Substitutions in a minibinder against a cupin domain protein

A proline near the C-terminal end of the target, a cupin type-2 domain-containing protein, lay at the centre of the site, offering both its ring and its backbone to a 77-residue minibinder. All structures and binding outcomes described here were predicted from a model of the interface, and none was measured.

Target sequence: MSIRTPRHLLFAGLALAFSLPALAHDESGEHEKITPLQEHALADVPGKKGLMVEVSYKPGQVSIPHLHQGAVFAYVLEGAVVSQLQGQQPVTYKAGDSWYEPANTPHLVSRNASESKPAKLLVWLLLDEKAPPLVPLKQ

Starting binder sequence: QEDYDVNVDYVRERIRERLDDRLLRKIREYAENDPEFRRAYPNVRSFEDVDRLLESSEEFAKRLYREFSFEILLPPQ

Modelled complex:
Amino acid sequence: MSIRTPRHLLFAGLALAFSLPALAHDESGEHEKITPLQEHALADVPGKKGLMVEVSYKPGQVSIPHLHQGAVFAYVLEGAVVSQLQGQQPVTYKAGDSWYEPANTPHLVSRNASESKPAKLLVWLLLDEKAPPLVPLKQ
Amino acid sequence: QEDYDVNVDYVRERIRERLDDRLLRKIREYAENDPEFRRAYPNVRSFEDVDRLLESSEEFAKRLYREFSFEILLPPQ
């Protein structure tokens, strides 16, 4: 099956290295990459699951404002990120640093601090079993 | 906590980026198995049907995101 994109996305200049006929990618890297590592229902916390993900930022990459419907613990694996929760000042976290996000707290800024180096996070989320990984916000 | 205002344009974009045969099949199965969804969107069958409804209905976009947020946001493993 060919990869199909809506015509209004026009990826004509981004021919990709698939071996299949007629390649087009609409995942150009505009979004940070979220890779699932672990996901488990928590028997001792009924109705909740633990989700562990790796979040990768290309140089200069920015997340949209969002929140999580559960507690979040983040640890910087590589590089540095700028993070700002609503009601706080922005903070630059470097590899080895970590932070906590209380449930339903708007995450106004999350971006790679560097225009030249990648950044990577280990993120653990405690979510209701049916909650999305994030809720994107208008801000 | 206050109600938050969902970025529906972002949701639309992410769904369009990940819409392939596998996700379309899951959407069709959901439409067959969820009576409320089926009543609201009775003829969701093709990529074109999904794209049209994404553009014309914020509620359709939010409903798909609520049901398929993991498929939309995370790569398949």
């Amino acid at each position: 099956m060919s990869i199909r994109t809506p015509r209004h996305l026009l990826f004509a200049g981004l021919a990709l290295a698939f071996s299949l006929p007629a390649l087009a990618h609409d995942e150009s890297g505009e979004h940070e990459k979220i890779t699932p590592l672990q996901e488990h229902a928590l028997a001792d916390v009924p109705g909740k699951k633990g989700l562990m993900v790796e979040v990768s930022y290309k140089p200069g990459q920015v997340s949209i404002p969002h929140l999580h419907q559960g507690a979040v613990f983040a640890y910087v694996l590589e590089g540095a990120v700028v993070s700002q929760l609503q009601g706080q000042q922005p903070v630059t976290y470097k590899a080895g640093d970590s932070w906590y996000e209380p449930a339903n707290t708007p995450h106004l800024v999350s971006r790679n601090a560097s225009e030249s180096k990648p950044a990577k996070l280990l993120v653990w989320l405690l979510l209701d079993e049916k909650a999305p990984p994030l809720v994107p916000l208008k801000q | 906590q206050e109600d938050y205002d969902v970025n529906v344009d972002y949701v639309r974009e992410r769904i369009r980026e990940r819409l392939d045969d596998r996700l379309l099949r899951k959407i069709r199965e959901y439409a067959e198995n969820d009576p409320e969804f089926r009543r609201a969107y009775p003829n969701v069958r093709s990529f074109e049907d999904v794209d049209r409804l994404l553009e014309s209905s914020e509620e359709f976009a939010k409903r798909l995101y609520r049901e398929f947020s993991f498929e939309i946001l995370l790569p398949p493993q």

That proline, P136, met binder N7, Y10 and Y65, while the binder's last residues reached the target strand bearing I34 and P36. Each trial altered the best design so far, called the parent, and its substitutions were kept only where stated.

Trial 1. With V to A at position 11, E to K at 17 and Y to L at 65, the binder likely ranked far below the parent. No reliable placement emerged. Binder Y65 had touched target P132 and P136 and hydrogen-bonded to the L134 backbone, and binder E17 had bonded to target H31. Either loss could have mattered.

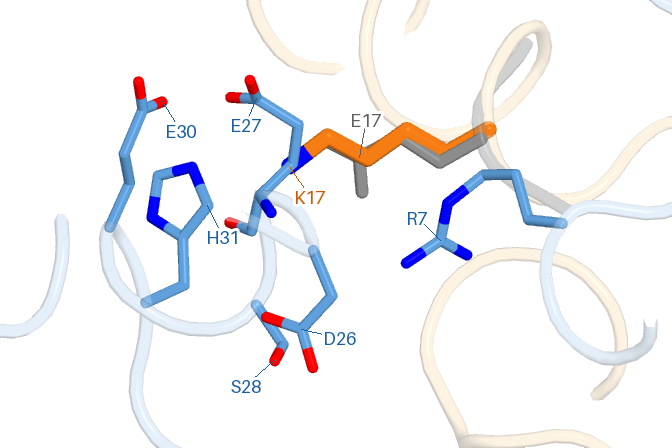
E to K at position 17 near target E30 and H31, with the old side chain gray, the new one orange and target residues blue. In every panel, a dashed line is a polar contact in that particular model; only those that persist from model to model count as bonds in the text.

Trial 2. With E to L at position 13, S to E at 69 and F to E at 70, predicted affinity fell sharply. The pose became uncertain. Binder S69 and F70 had rested against target P132, P133, L51 and K49, a largely nonpolar surface perhaps unsuited to carboxylates.

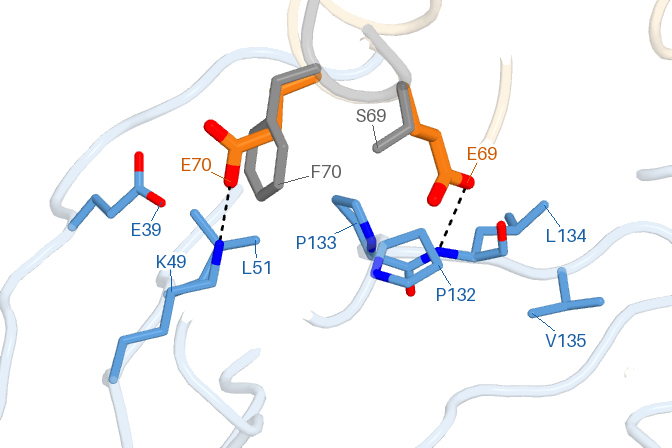
F to E at position 70 and S to E at 69, near target K49, L51, P132 and P133.

Trial 3. For E to L at position 17, D to V at 21 and L to E at 74, the computed change in binding was a large decrease. The binder shifted, position 17 losing target H31 and position 74 leaving target I34, P36 and P133, where a charge was probably costly to bury.

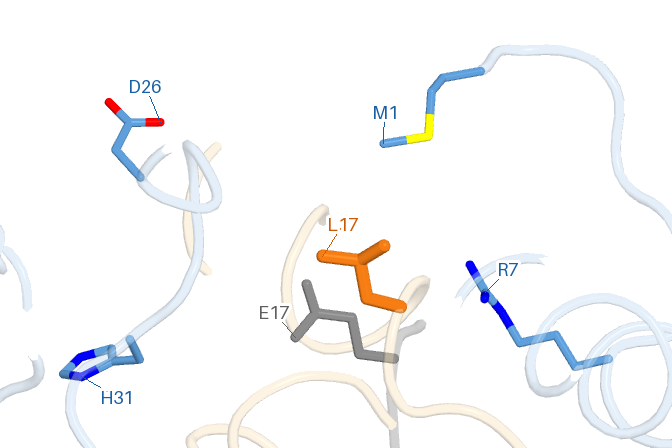
E to L at position 17, with target D26 and H31.

Trial 4. Changing N to Q at position 7 and F to Y at both 47 and 70 was predicted to destabilize binding. The contacts did not explain this: binder Q7 kept the backbone bond to target P136, and binder Y70 added hydrogen bonds to target K49 and A131.

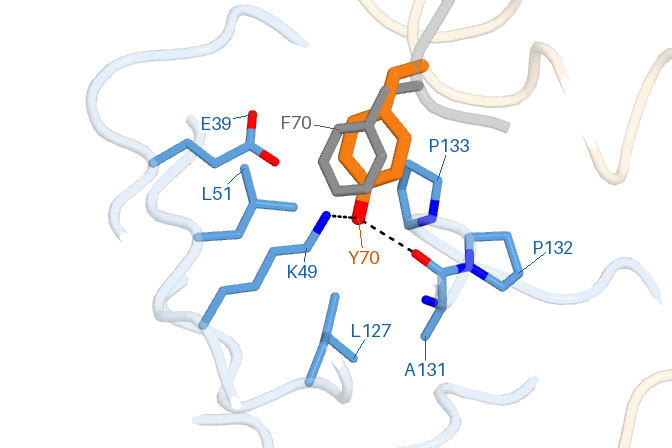
F to Y at position 70, near target K49, L51 and A131.

Trial 5. The complex bearing Y to N at position 4, R to Y at 14 and D to I at 21 was likely far looser than the parent's. The binder moved, and its position 4 exchanged packing against target L67 and L137 for a backbone hydrogen bond to K138, possibly a poor trade. Binder Y14 still met target H31.

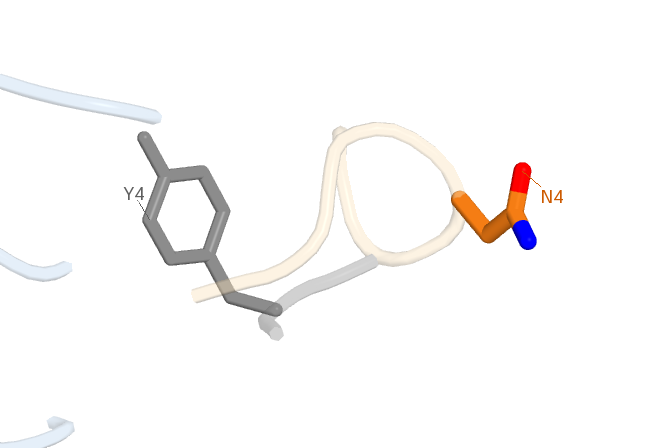
Y to N at position 4, with the old binder laid onto the new pose.

Trial 6. With V to W at position 6, D to R at 21 and S to Q at 69, the binder likely ranked below the parent. Its W6 reached target V135 and its Q69 bonded to the target A131 backbone, but the pose shifted and packing against target K138 and L134 was reduced.

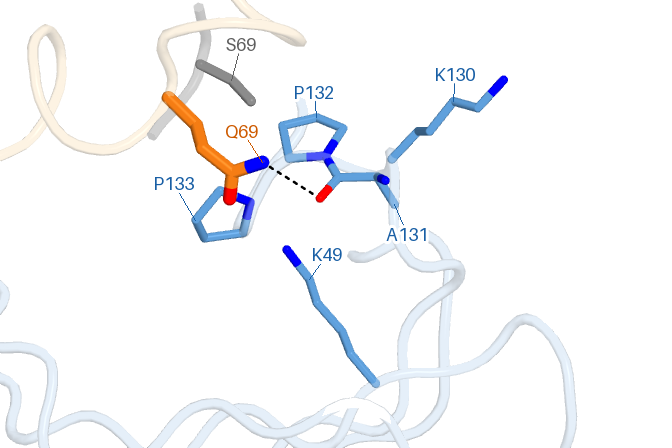
S to Q at position 69, near target A131, P132 and P133.

Trial 7. With D to E at position 5 and P to Q at 75, predicted affinity rose, and both were carried forward. Binder E5 preserved the contacts with target K138. Position 75 left target P36 for K33 and I34, pairing backbones with I34. Glutamine has the amide hydrogen that proline lacks, a plausible advantage, although neither substitution was tested alone.

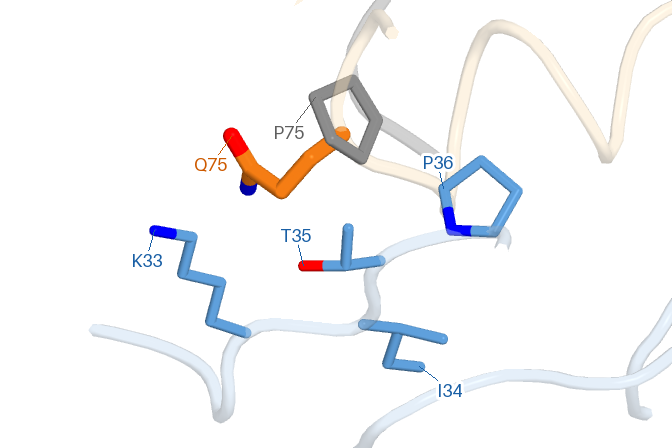
P to Q at position 75, beside target K33, I34, T35 and P36.

Trial 8. For E to R at position 5, E to P at 17 and L to R at 73, computed binding decreased greatly. No dependable pose was found. Proline may have disrupted the binder's first helix, and arginine may have fitted badly where binder L73 had covered target P133 and L134.

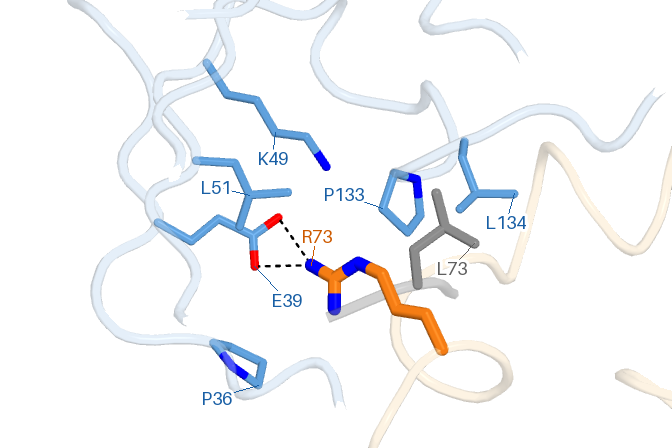
L to R at position 73, near target P133 and L134.

Trial 9. Changing E to W at position 5 and E to Q at 17 was predicted to be strongly destabilizing. The glutamates had bonded to target K138 and H31, respectively, but the variant could not be placed with confidence, leaving the cause unresolved.

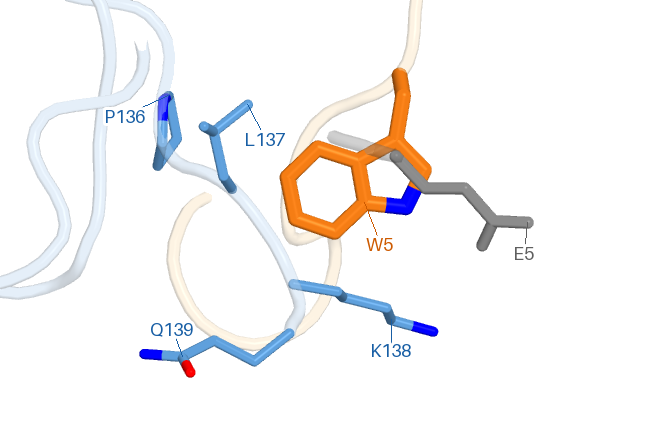
E to W at position 5 near target L137 and K138, with the variant laid onto the earlier pose.

Trial 10. The complex bearing E to M at position 5 and Y to F at 10 was likely looser. Binder F10 retained the packing against target H31, I64 and P136, whereas binder M5 lost the backbone bond to target K138, the more visible difference.

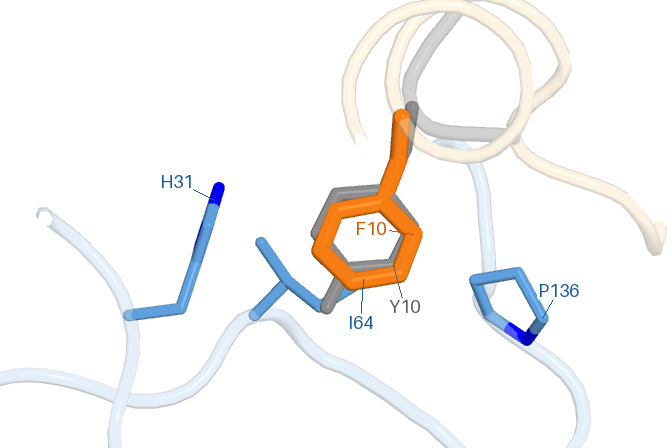
Y to F at position 10, among target H31, I64 and P136.

Trial 11. With Y to G at position 4 and Y to E at 65, the binder likely ranked far below the parent. Its Y4 had engaged target Q86, P106 and L137, and its Y65 target P132, L134 and P136. Both replacements merely grazed the surface in a shifted pose, suggesting that one or both rings had anchored the binder.

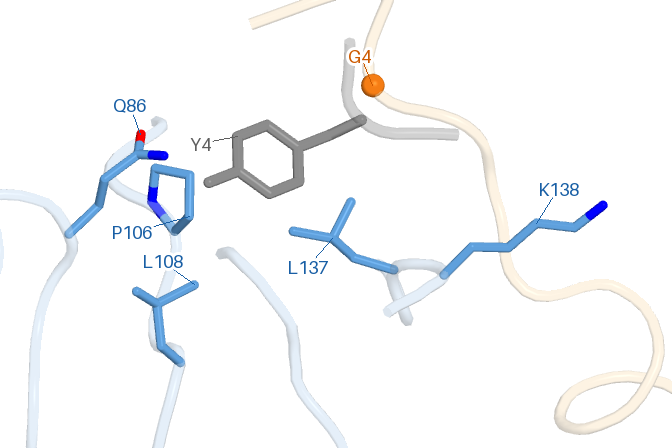
Y to G at position 4, near target Q86, P106 and L137.

Trial 12. With Y to L at position 4 and E to S at 5, predicted affinity held about steady, and the parent was retained. Binder L4 still met target P106, and binder S5 kept the backbone bond to target K138. The tyrosine's hydrogen bond to target Q86 thus appeared dispensable here.

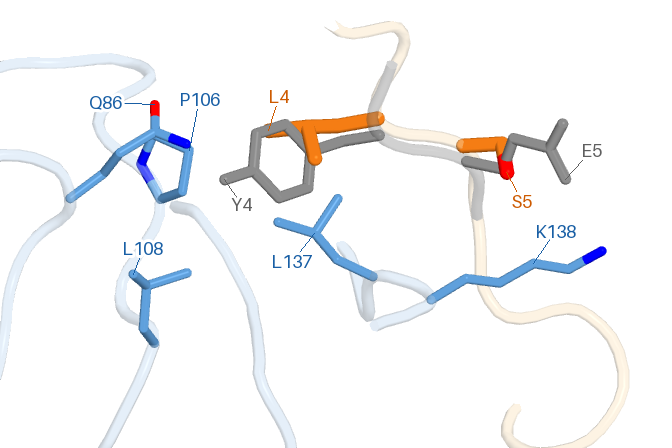
Y to L at position 4 and E to S at 5, near target Q86, P106 and K138.

Trial 13. For E to D at position 5, E to K at 13 and R to S at 14, computed binding decreased. Binder D5 kept its contacts, but target H31 lost both the packing from binder position 14 and the hydrogen bond from binder E17, which may have loosened the first helix's hold.

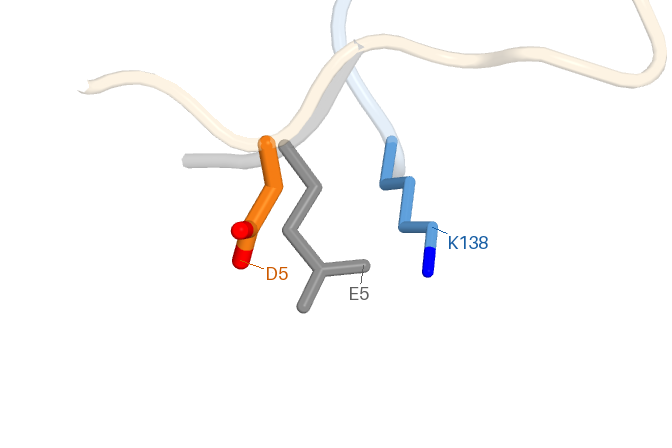
E to D at position 5, beside target K138.

Trial 14. Changing Y to F at position 4 and L to P at 74 was predicted to destabilize binding severely. The binder shifted: its F4 kept only target L137, and its P74 traded packing against target I34 and P36 for H31 and a backbone bond to I34. Binder R14 and E17 both released target H31.

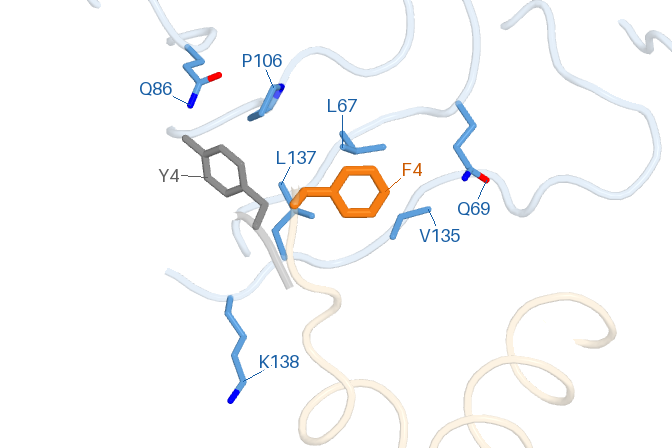
Y to F at position 4, with target Q86, P106 and L137.

Trial 15. The complex bearing S to P at position 69, F to Y at 70 and L to F at 74 was likely looser. Binder F74 reached further, to target L51, V53 and P133, and binder Y70 hydrogen-bonded to target E39 and K49. Proline within a helix, or lost packing by binder Q75 and Q77, may have outweighed these gains.

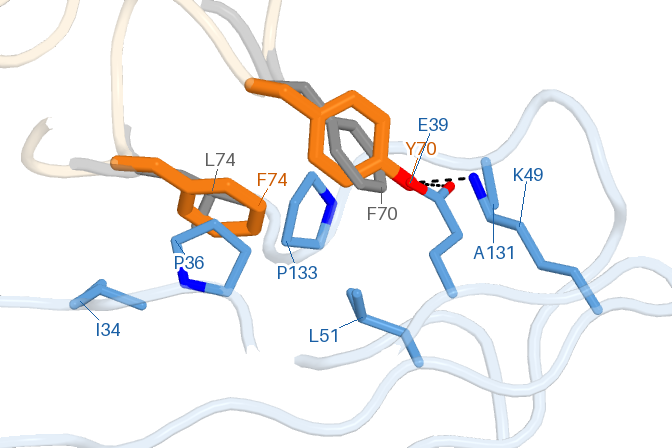
F to Y at position 70 and L to F at 74, near target I34, E39, K49 and L51.

Trial 16. With V to M at position 11, K to A at 26 and L to F at 74, the binder likely ranked above the parent, which it replaced. Its M11 settled against target P136, which valine had only brushed, and its F74 added target V53 and P133 to I34 and P36. Position 26 lay outside the interface. Fuller nonpolar packing probably helped, though no substitution was isolated.

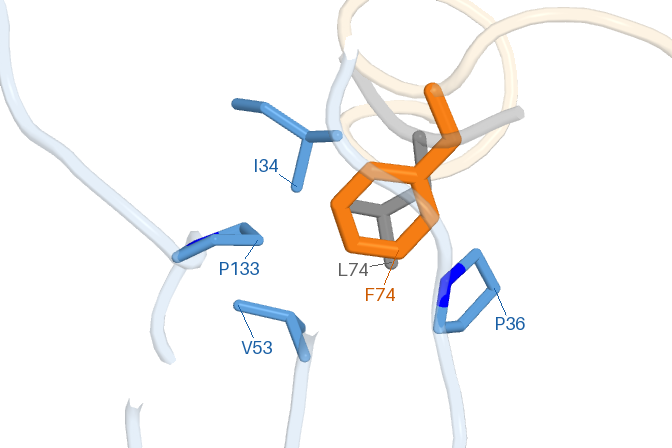
L to F at position 74, among target I34, P36, V53 and P133.

Trial 17. With E to P at position 2, D to E at 3 and F to S at 70, predicted affinity rose, and all were kept. The contacts offered no clear reason: binder position 2 left target Q86, binder E3 scarcely reached target K138, and position 70 gave up target E39, L51 and P133.

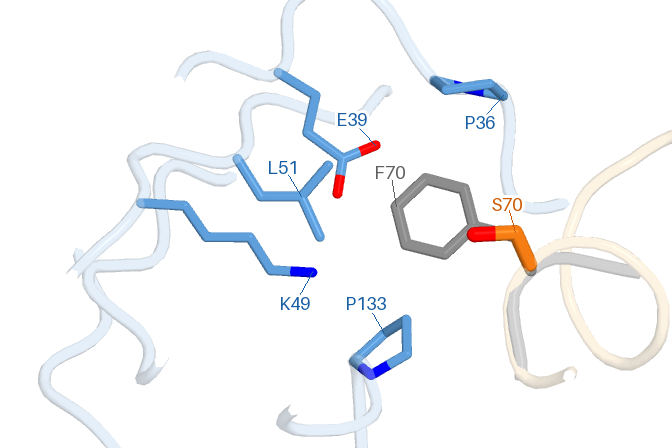
F to S at position 70, with target E39, L51 and P133.

Trial 18. For V to Y at position 6, F to V at 74 and Q to Y at 77, computed binding decreased steeply. The binder adopted a different pose, with its Y6 occupying target I34 and P36. Valine was perhaps too small to hold the patch that binder F74 had covered.

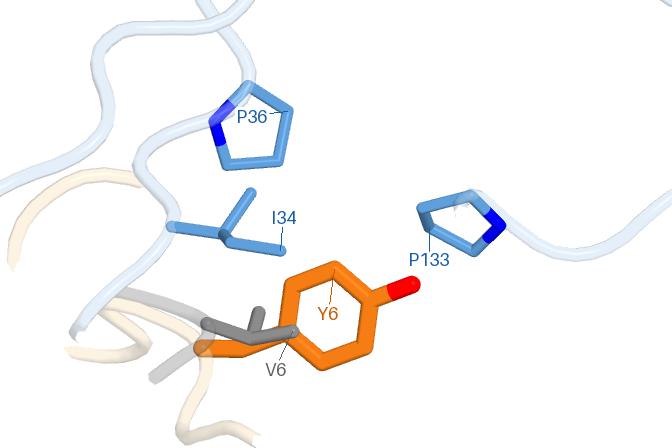
V to Y at position 6 near target I34, P36 and P133, with the old binder laid onto the new pose.

The best design, from trial 17, was predicted to bind far better than the starting one: QPEYEVNVDYMRERIRERLDDRLLRAIREYAENDPEFRRAYPNVRSFEDVDRLLESSEEFAKRLYREFSSEILFQPQ

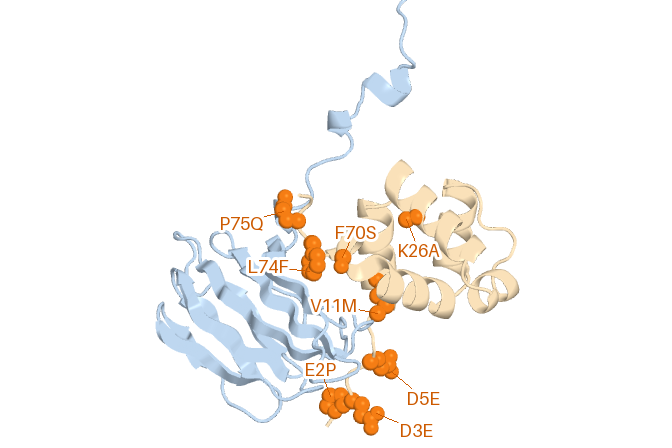
The final complex, with the target pale blue, the binder pale orange and side chains differing from the start as orange spheres.

Overall, the predictions favored backbone pairing flanked by nonpolar packing. Binder positions 5, 7 and 75 paired with target K138, P136 and I34, respectively. Around target P136, the preferred binder had aromatic rings at 10 and 65 and methionine at 11. It also placed a bulky hydrophobic residue at 4 against target P106, leucine at 73 against target P133, and phenylalanine at 74 across target I34, P36, L51 and V53, while its R14 and E17 held target H31.

The predictions disfavored designs with charge at 65, 73 or 74, small residues at 4 or 74, or proline within helices, and extra hydrogen bonds from 69 or 70 brought no evident benefit. Because substitutions always came in groups, each of these preferences remained an inference.